Engineer: The binder covers a patch of loops and neighboring strands on a thioredoxin-like fold domain-containing protein.

The target sequence is: MTNIKILTMPGCAHCPEAKELAFKMKEEMPDLMVEVIDVSKHPEVAVQYQLMSAPGIVVNDKLEWAGGVPKENDLREKLKSY

The starting antibody Fv is: VH: QVQLQQSGAELVKPGASVKLSCKASGYTFTNNELYWVKQRPGQGLEWIGEIYPRDGDTNFNEKFKSKATLTVDKSSSTAYMQLSSLTSEDSAVYYCTRQNQPTYWGQGTLVTVSA VL: DIQMTQSPASLSVSVGETVTITCRASENIYNMLAWYQQKQGKSPQLLVYAASNLADGVPSRFSGSGSGTQYSLKINSLQSEDFGSYYCQHLRKVPFTFGGGTKLEIK

Predicted starting complex, target first:
């Protein structure tokens, strides 16, 4: 079971794009688990995943992207590799 | 390994423009914002602005909005900063940086504005 | 914009002493704070991110702490290679401003 966590922060310019991309992947892969975590309310999560700047894109407990949003095909390929 | 390789030092006259480059390698250039930082001799760090290479979107410190123009060339994985209407206040080292874990900084480009 | 007030601006200390540098943010930055070391003529290097996490390869004599608007960098048992300048930076929202810096000099 593959999961993705989108680590967000209020006022983050690219966080809406990261969330939209994750939910698009969920539509393509119904078994995908998607979580959105506001690290301003859960700063321990930013520490846990070593996030420096939002958005953070965590795939199966590994921070794969931060401070930007991957190309759709790159994220799809990462998710399908599990 | 990630590398940000910046262009060489510039000696320019007041009123001119200069275009600095920052070539990225070792990561997917379009996946991360790239920041530019100014440091005048003996002074602190100033955040100039950022560019998102995927779509060219930028955000600036208001202090630099009319001074700096940020662009990217995705095909060469290179970011550019053009500084316009140069004055002695623009004499500084300019860094490009990717702020992730791990972080990467370019080696800096010295710009000297001299009559 | 979030203003970062860093103190002290400079410090003259001896090897072996313990140093604390502080940064105050003008609003809550939710632990989105980094500390950098810059040696003369070099690019800045990350010491601490997310307020309290040491970057890879950073000696354990460095530690970061704080929350909300108040953050600190502590250097225990200062070594000769620790002299240089130190900066905080918030990464809460653009512009990602720096503190004014702290120049750490040998006494």
């Amino acid at each position: 079971m593959t999961n993705i966590k989108i680590l967000t922060m209020p006022g983050c310019a690219h966080c809406p794009e990261a969330k939209e991309l994750a939910f698009k992947m969920k539509e393509e892969m119904p078994d995908l688990m998607v979580e959105v975590i506001d690290v301003s309310k859960h700063p321990e999560v930013a520490v846990q995943y070593q996030l420096m700047s939002a958005p953070g894109i965590v795939v199966n407990d590994k921070l794969e992207w931060a401070g930007g949003v991957p190309k759709e095909n790159d994220l799809r390929e990462k998710l399908k590799s599990y | 390994q990630v590398q940000l390789q910046q262009s060489g030092a510039e000696l320019v006259k007041p009123g001119a423009s200069v275009k600095l480059s920052c070539k990225a390698s070792g990561y997917t250039f379009t996946n991360n914002e790239l920041y530019w930082v100014k440091q005048r001799p003996g002074q602190g760090l100033e955040w100039i602005g950022e560019i998102y290479p995927r779509d060219g979107d930028t955000n600036f410190n208001e202090k630099f909005k009319s001074k700096a123009t940020l662009t990217v060339d995705k095909s060469s994985s290179t970011a550019y900063m053009q500084l316009s209407s140069l004055t002695s206040e623009d004499s500084a080292v300019y860094y490009c940086t990717r702020q992730n874990q791990p972080t990467y900084w370019g080696q800096g480009t010295l710009v000297t504005v001299s009559a | 914009d979030i203003q970062m007030t860093q103190s002290p601006a400079s410090l003259s200390v001896s090897v072996g002493e313990t140093v604390t540098i502080t940064c105050r943010a003008s609003e809550n930055i939710y632990n989105m704070l980094a500390w950098y070391q810059q040696k003369q003529g070099k690019s800045p290097q990350l010491l601490v991110y997310a307020a309290s996490n040491l970057a890879d390869g950073v000696p354990s004599r460095f530690s970061g702490s704080g929350s909300g608007t108040q953050y600190s960098l502590k250097i225990n048992s200062l070594q000769s290679e620790d002299f240089g300048s130190y900066y905080c930076q918030h990464l809460r929202k653009v512009p990602f401003t720096f503190g004014g810096g702290t120049k750490l000099e040998i006494k």

How does it sit on that surface?

Analyst: The heavy chain (HC) lies along target residues W65 to K71 and reaches H14 and E17. The light chain (LC) covers M9, P10, S40 and Q50 to S53. Numbering is sequential within each chain, and residues without a chain label are the target's. All structures and outcomes here are computed predictions, and real binding may differ.

Engineer: I'm tempted to drop HC N100->E from the panel. Would that mean missing a better binder?

Analyst: No, drop it; predicted binding declines. HC N100, in CDR-H3, packs against A66 and hydrogen-bonds to its backbone. The mutant has no reliable placement, perhaps because glutamate is longer, charged and unable to donate a hydrogen bond.

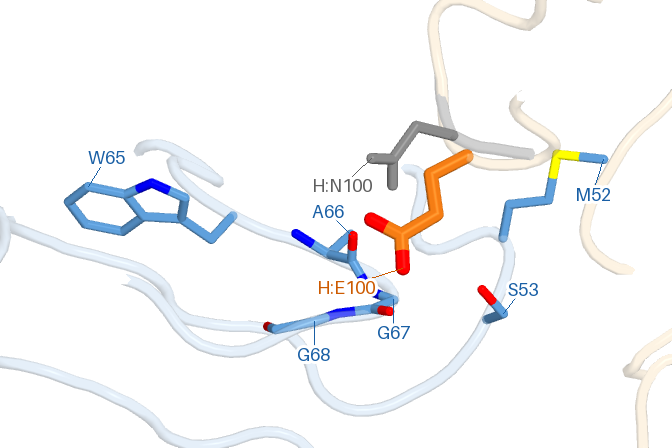
HC N100->E overlaid on the earlier pose near S53 and A66, with the old side chain gray, the new one orange and target residues blue. Throughout, dashed lines are the polar contacts of just the one model drawn; some don't hold up in repeat predictions, and the text doesn't count them.

Engineer: In which direction does HC T30->I push binding?

Analyst: Downward, in the prediction. This CDR-H1 threonine only grazes V69 and K71, and the mutant's pose is uncertain. Such light contact doesn't explain the decline.

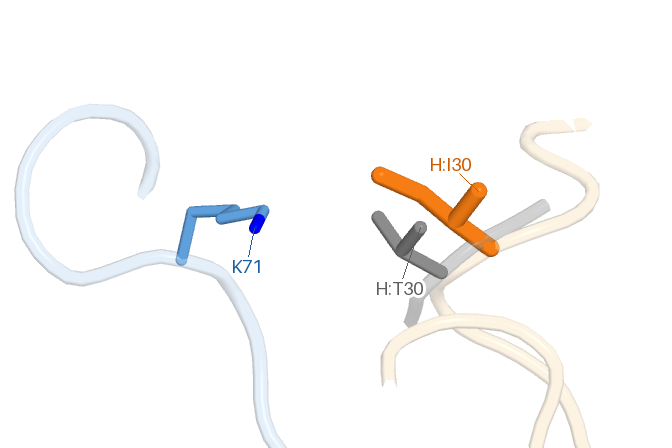
HC T30->I beside target K71.

Engineer: Should I expect LC L91->S to boost binding?

Analyst: No, expect a decline. LC L91, in CDR-L3, rests against M52 and S53. The mutant can't be placed with confidence, and a small polar serine probably leaves the methionine poorly covered.

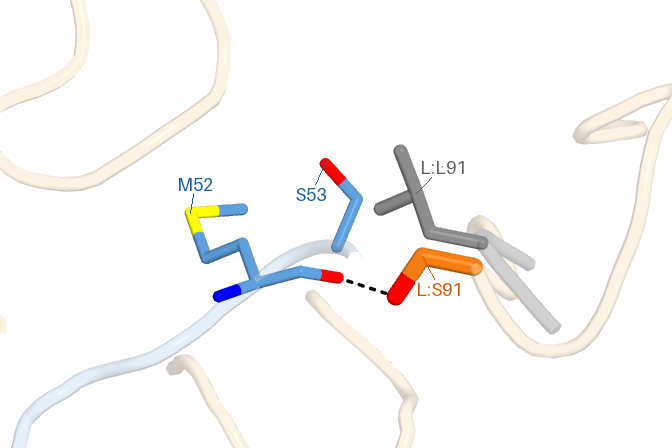
LC L91->S with target M52 and S53.

Engineer: Would dropping HC Q99->I cost me a better binder?

Analyst: No, it is predicted to bind worse. This CDR-H3 glutamine just brushes M52 and S53. Isoleucine yields no dependable pose, and the contacts don't reveal why.

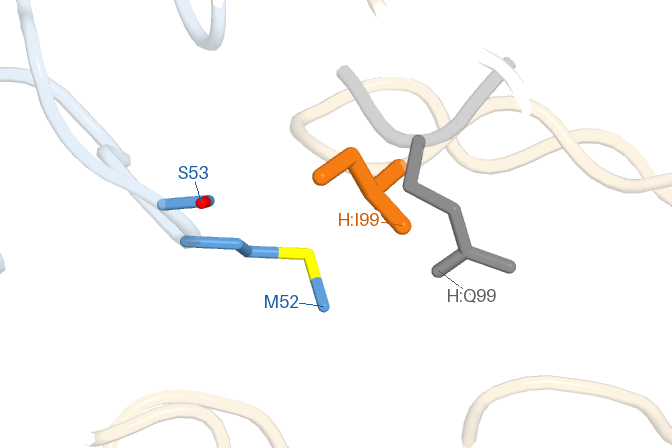
HC Q99->I near target M52 and S53.

Engineer: Which way does HC N31->G/LC A34->G push binding?

Analyst: Downward, as modelled, with the pose unresolved. HC N31 packs against W65 and P70 and bonds to the K71 backbone, while LC A34 hardly reaches M52. Glycines remove side chains and may loosen both loops, but I can't separate their effects.

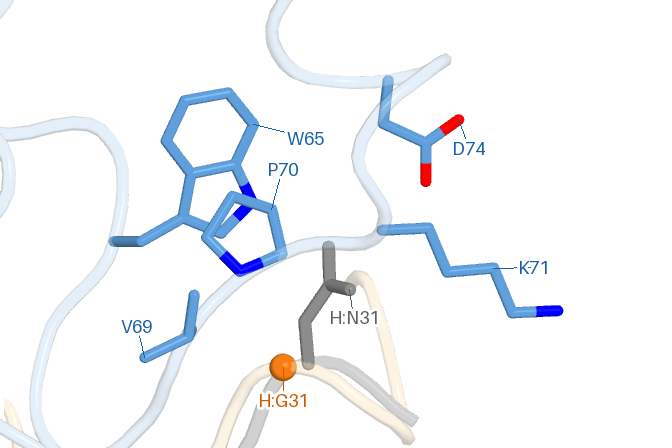
HC N31->G with target W65, P70 and K71.

Engineer: Should I expect a boost from HC Y52->N/R54->Y?

Analyst: No, a decline is predicted. In CDR-H2, HC Y52 lies against H14 and G68 and bonds to the V69 backbone. HC R54 forms a salt bridge with E17 and bonds to the V69 and P70 backbone. The mutant gives up the original ring and the charge together and finds no convincing pose, so either edit could be responsible.

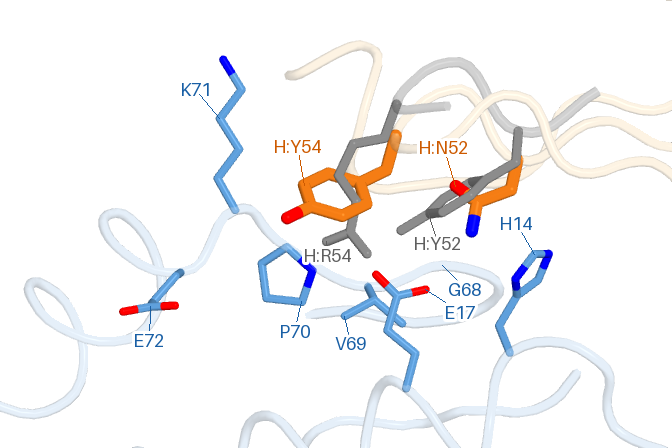
HC Y52->N/R54->Y near target H14, E17 and V69.

Engineer: I'm tempted to drop HC Y52->W. Would I miss a better binder?

Analyst: Yes, keep it; predicted binding improves, and it becomes the baseline. Tryptophan still covers H14 and G68, packs against V69 in place of bonding to its backbone, and hydrogen-bonds to E17. The broader ring, with its NH donor, seems to suit this loop surface. Elsewhere, HC Q101 gains contact with M52 and LC N53 with Q50, while HC E33 loses packing against G67 and LC L46 against M52.

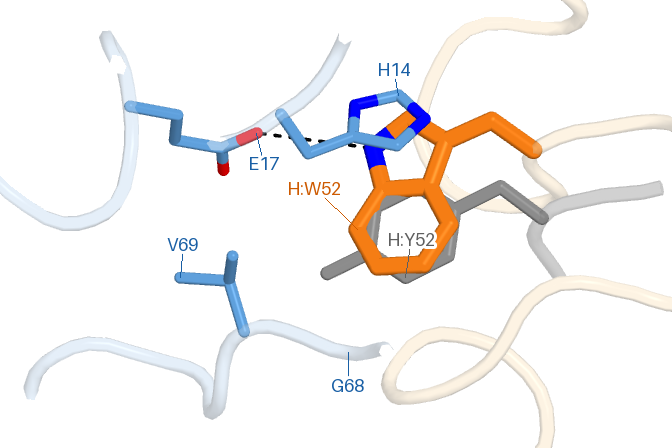
HC Y52->W with target H14, E17, G68 and V69.

Engineer: In which direction does HC Q101->G move binding?

Analyst: Downward, by prediction. This CDR-H3 glutamine bonds to the backbone of Q50 and M52 and leans on M52. The mutant's placement is doubtful, suggesting that the side chain helps hold this baseline's pose.

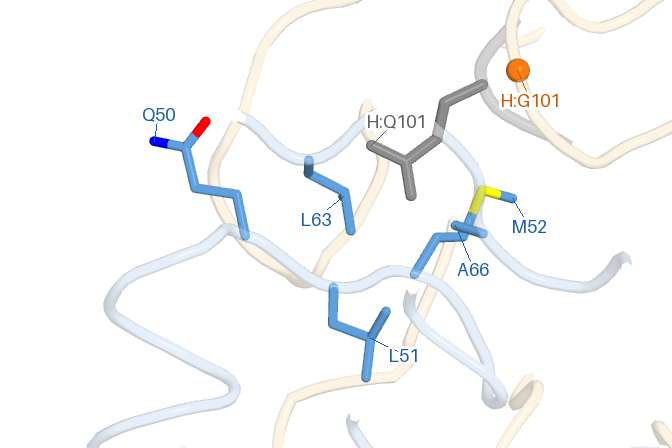
HC Q101->G overlaid on the earlier pose near target Q50 and M52.

Engineer: Should I expect HC T30->P to boost binding?

Analyst: No, expect a large decline, with no trustworthy pose. The threonine now only skims K71. Since isoleucine also fares poorly, threonine may support the shape of CDR-H1, which proline could distort further.

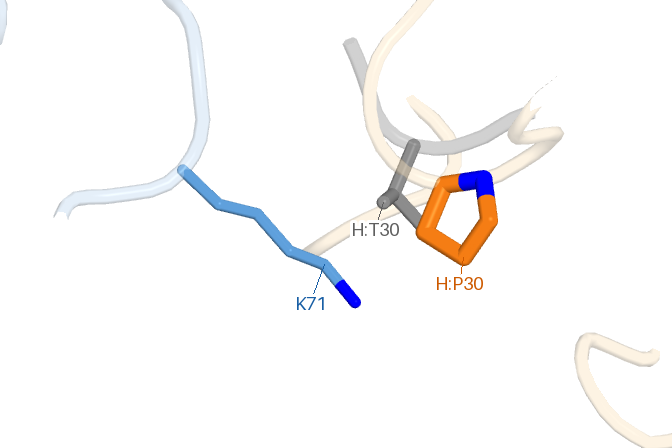
HC T30->P overlaid on the earlier pose beside target K71.

Engineer: If I drop LC M32->A, do I miss a better binder?

Analyst: No, drop it; predicted binding falls sharply. LC M32, in CDR-L1, nestles against M9, L51 and M52. The mutant has no settled position, and alanine is probably too short to fill that hydrophobic patch.

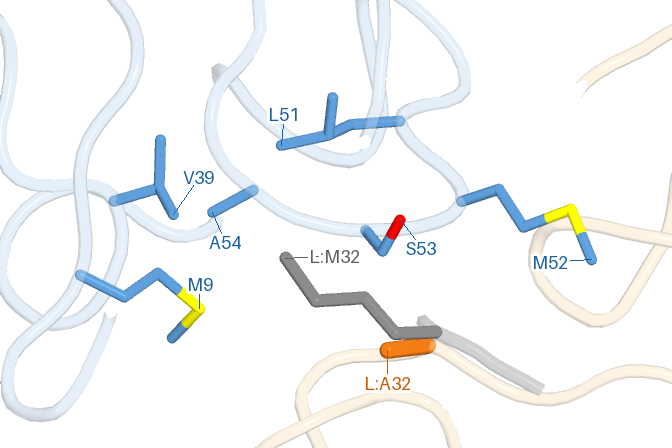
LC M32->A overlaid on the earlier pose near target M9, L51 and M52.

Engineer: Which way does LC Y30->R push binding?

Analyst: Steeply downward, in the prediction. This CDR-L1 tyrosine lies against M9 and S40. Arginine leaves the pose uncertain, plausibly because a flexible, charged side chain replaces a flat ring on an uncharged surface.

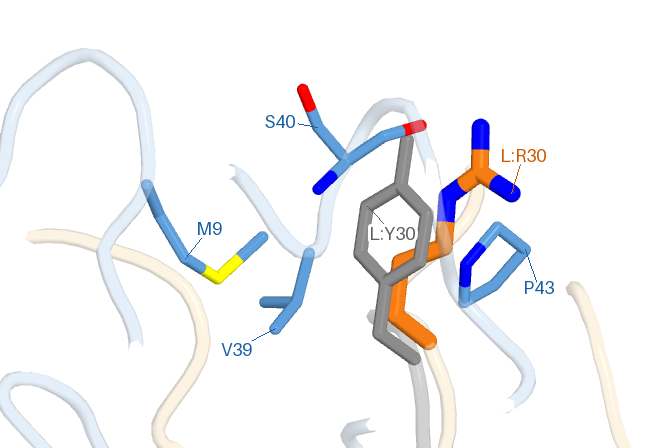
LC Y30->R overlaid on the earlier pose near target M9 and S40.

Engineer: Should I expect HC R54->Q/Q101->G to boost binding?

Analyst: Yes, a boost is predicted, and both edits enter the baseline. The pose shifts. HC Q54 packs against K71, giving up arginine's E17 salt bridge and V69 backbone bond. HC G101 loses glutamine's M52 contacts but bonds backbone to backbone with Q50. HC N31 trades its contacts with V69, P70 and K71 for W65 and the E64 backbone.

Removing a positive charge near K71 may help, and glycine may allow a closer approach in the new pose. Glycine alone is unfavorable and HC R54->Q is untested alone, so the credit goes to the pair.

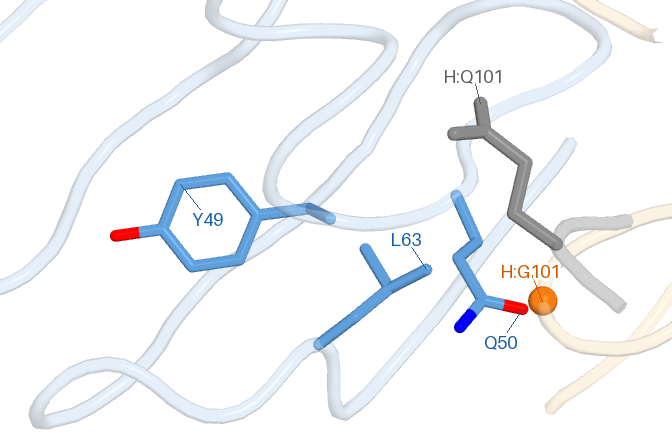
HC Q101->G near target Y49, Q50 and L63, with the old binder overlaid on the new pose.

Engineer: I'm tempted to drop HC N32->F. Would that mean missing a better binder?

Analyst: Yes, keep it; the predicted gain is large, making it the baseline. By now this CDR-H1 asparagine scarcely meets A66. Phenylalanine packs against both L63 and A66, apparently covering a nonpolar strand surface that asparagine leaves unused. HC Q54 also gains a bond to the V69 backbone.

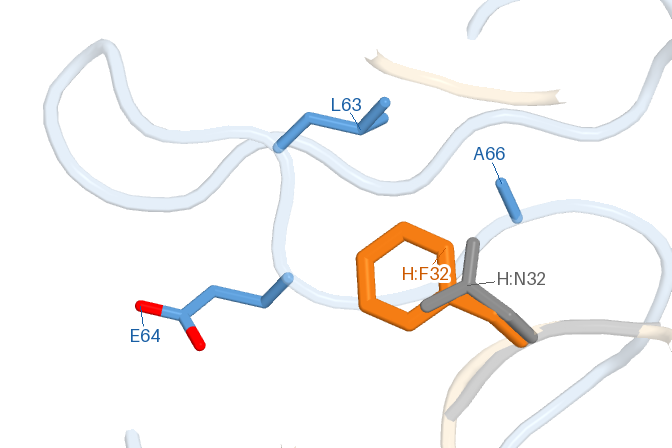
HC N32->F with target L63, E64 and A66.

Engineer: In which direction does HC N100->H/T103->F push binding?

Analyst: Downward, as computed. In CDR-H3, histidine keeps asparagine's S53 hydrogen bond and A66 packing and adds packing against S53, but loses the bonds to the M52 and S53 backbone. HC F103 presses on M52, which threonine only grazes, and LC Y30 loses contact with P10. The added packing may not repay the lost bonds, though neither edit is isolated.

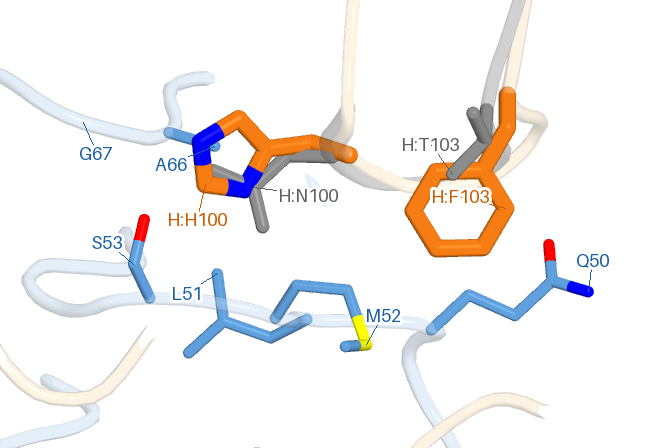
HC N100->H/T103->F near target M52, S53 and A66.

Engineer: Should I expect a boost from LC R92->N?

Analyst: Yes, the prediction improves, and the edit joins the baseline. In CDR-L3, arginine packs against P10 and bonds to its backbone, whereas asparagine bonds to the G11 backbone. A shorter donor may let the loop sit closer, since LC K93 now meets G11. LC M32 also exchanges M52 for V39.

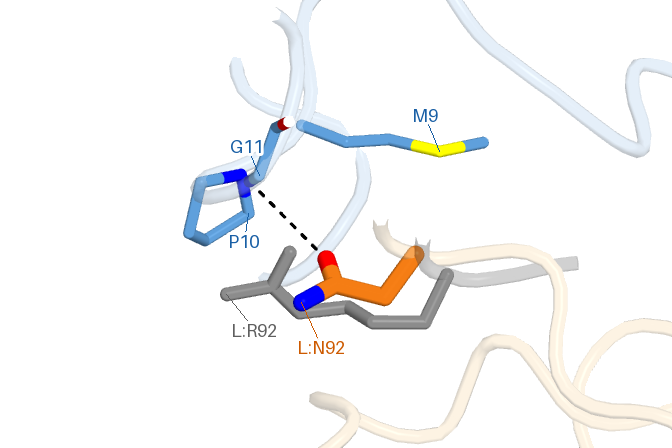
LC R92->N with target M9, P10 and G11.

Engineer: Which design comes out best overall?

Analyst: The one carrying HC N32->F/Y52->W/R54->Q/Q101->G and LC R92->N. It is predicted to bind far better than the start, with a confidently modelled interface.

Its sequence is: VH: QVQLQQSGAELVKPGASVKLSCKASGYTFTNFELYWVKQRPGQGLEWIGEIWPQDGDTNFNEKFKSKATLTVDKSSSTAYMQLSSLTSEDSAVYYCTRQNGPTYWGQGTLVTVSA VL: DIQMTQSPASLSVSVGETVTITCRASENIYNMLAWYQQKQGKSPQLLVYAASNLADGVPSRFSGSGSGTQYSLKINSLQSEDFGSYYCQHLNKVPFTFGGGTKLEIK

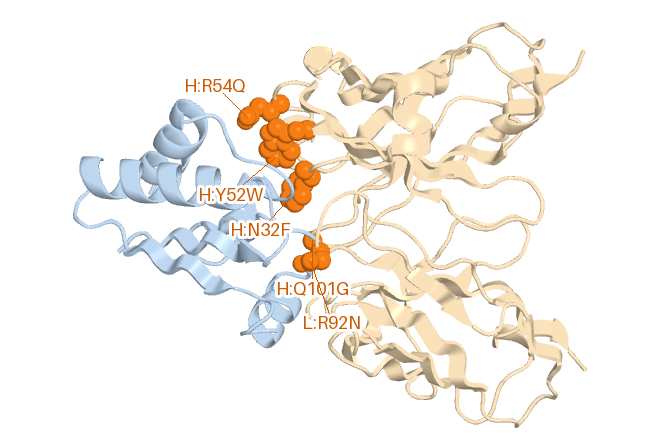
The final complex, with the target pale blue, the binder pale orange and side chains that differ from the start as orange spheres.

Engineer: So what does this target want from a binder?

Analyst: The predictions favor aromatic and hydrophobic cover: HC F32 on L63 and A66, HC W52 along W65 to V69, LC Y30 on P10 and S40, LC M32 on M9 and V39, and LC L91 on M52 and S53. Beside exposed target backbone, they favor neutral amides: HC N100 at M52 and S53, LC N92 at G11, and HC N31 at E64. HC Q54 by K71 and HC G101 by Q50 are favored as a pair.

They argue against shrinking LC M32 or LC L91, putting arginine at LC 30 or glutamate at HC 100, and using isoleucine at HC 99. They also favor leaving HC T30 alone, however little of the target it touches.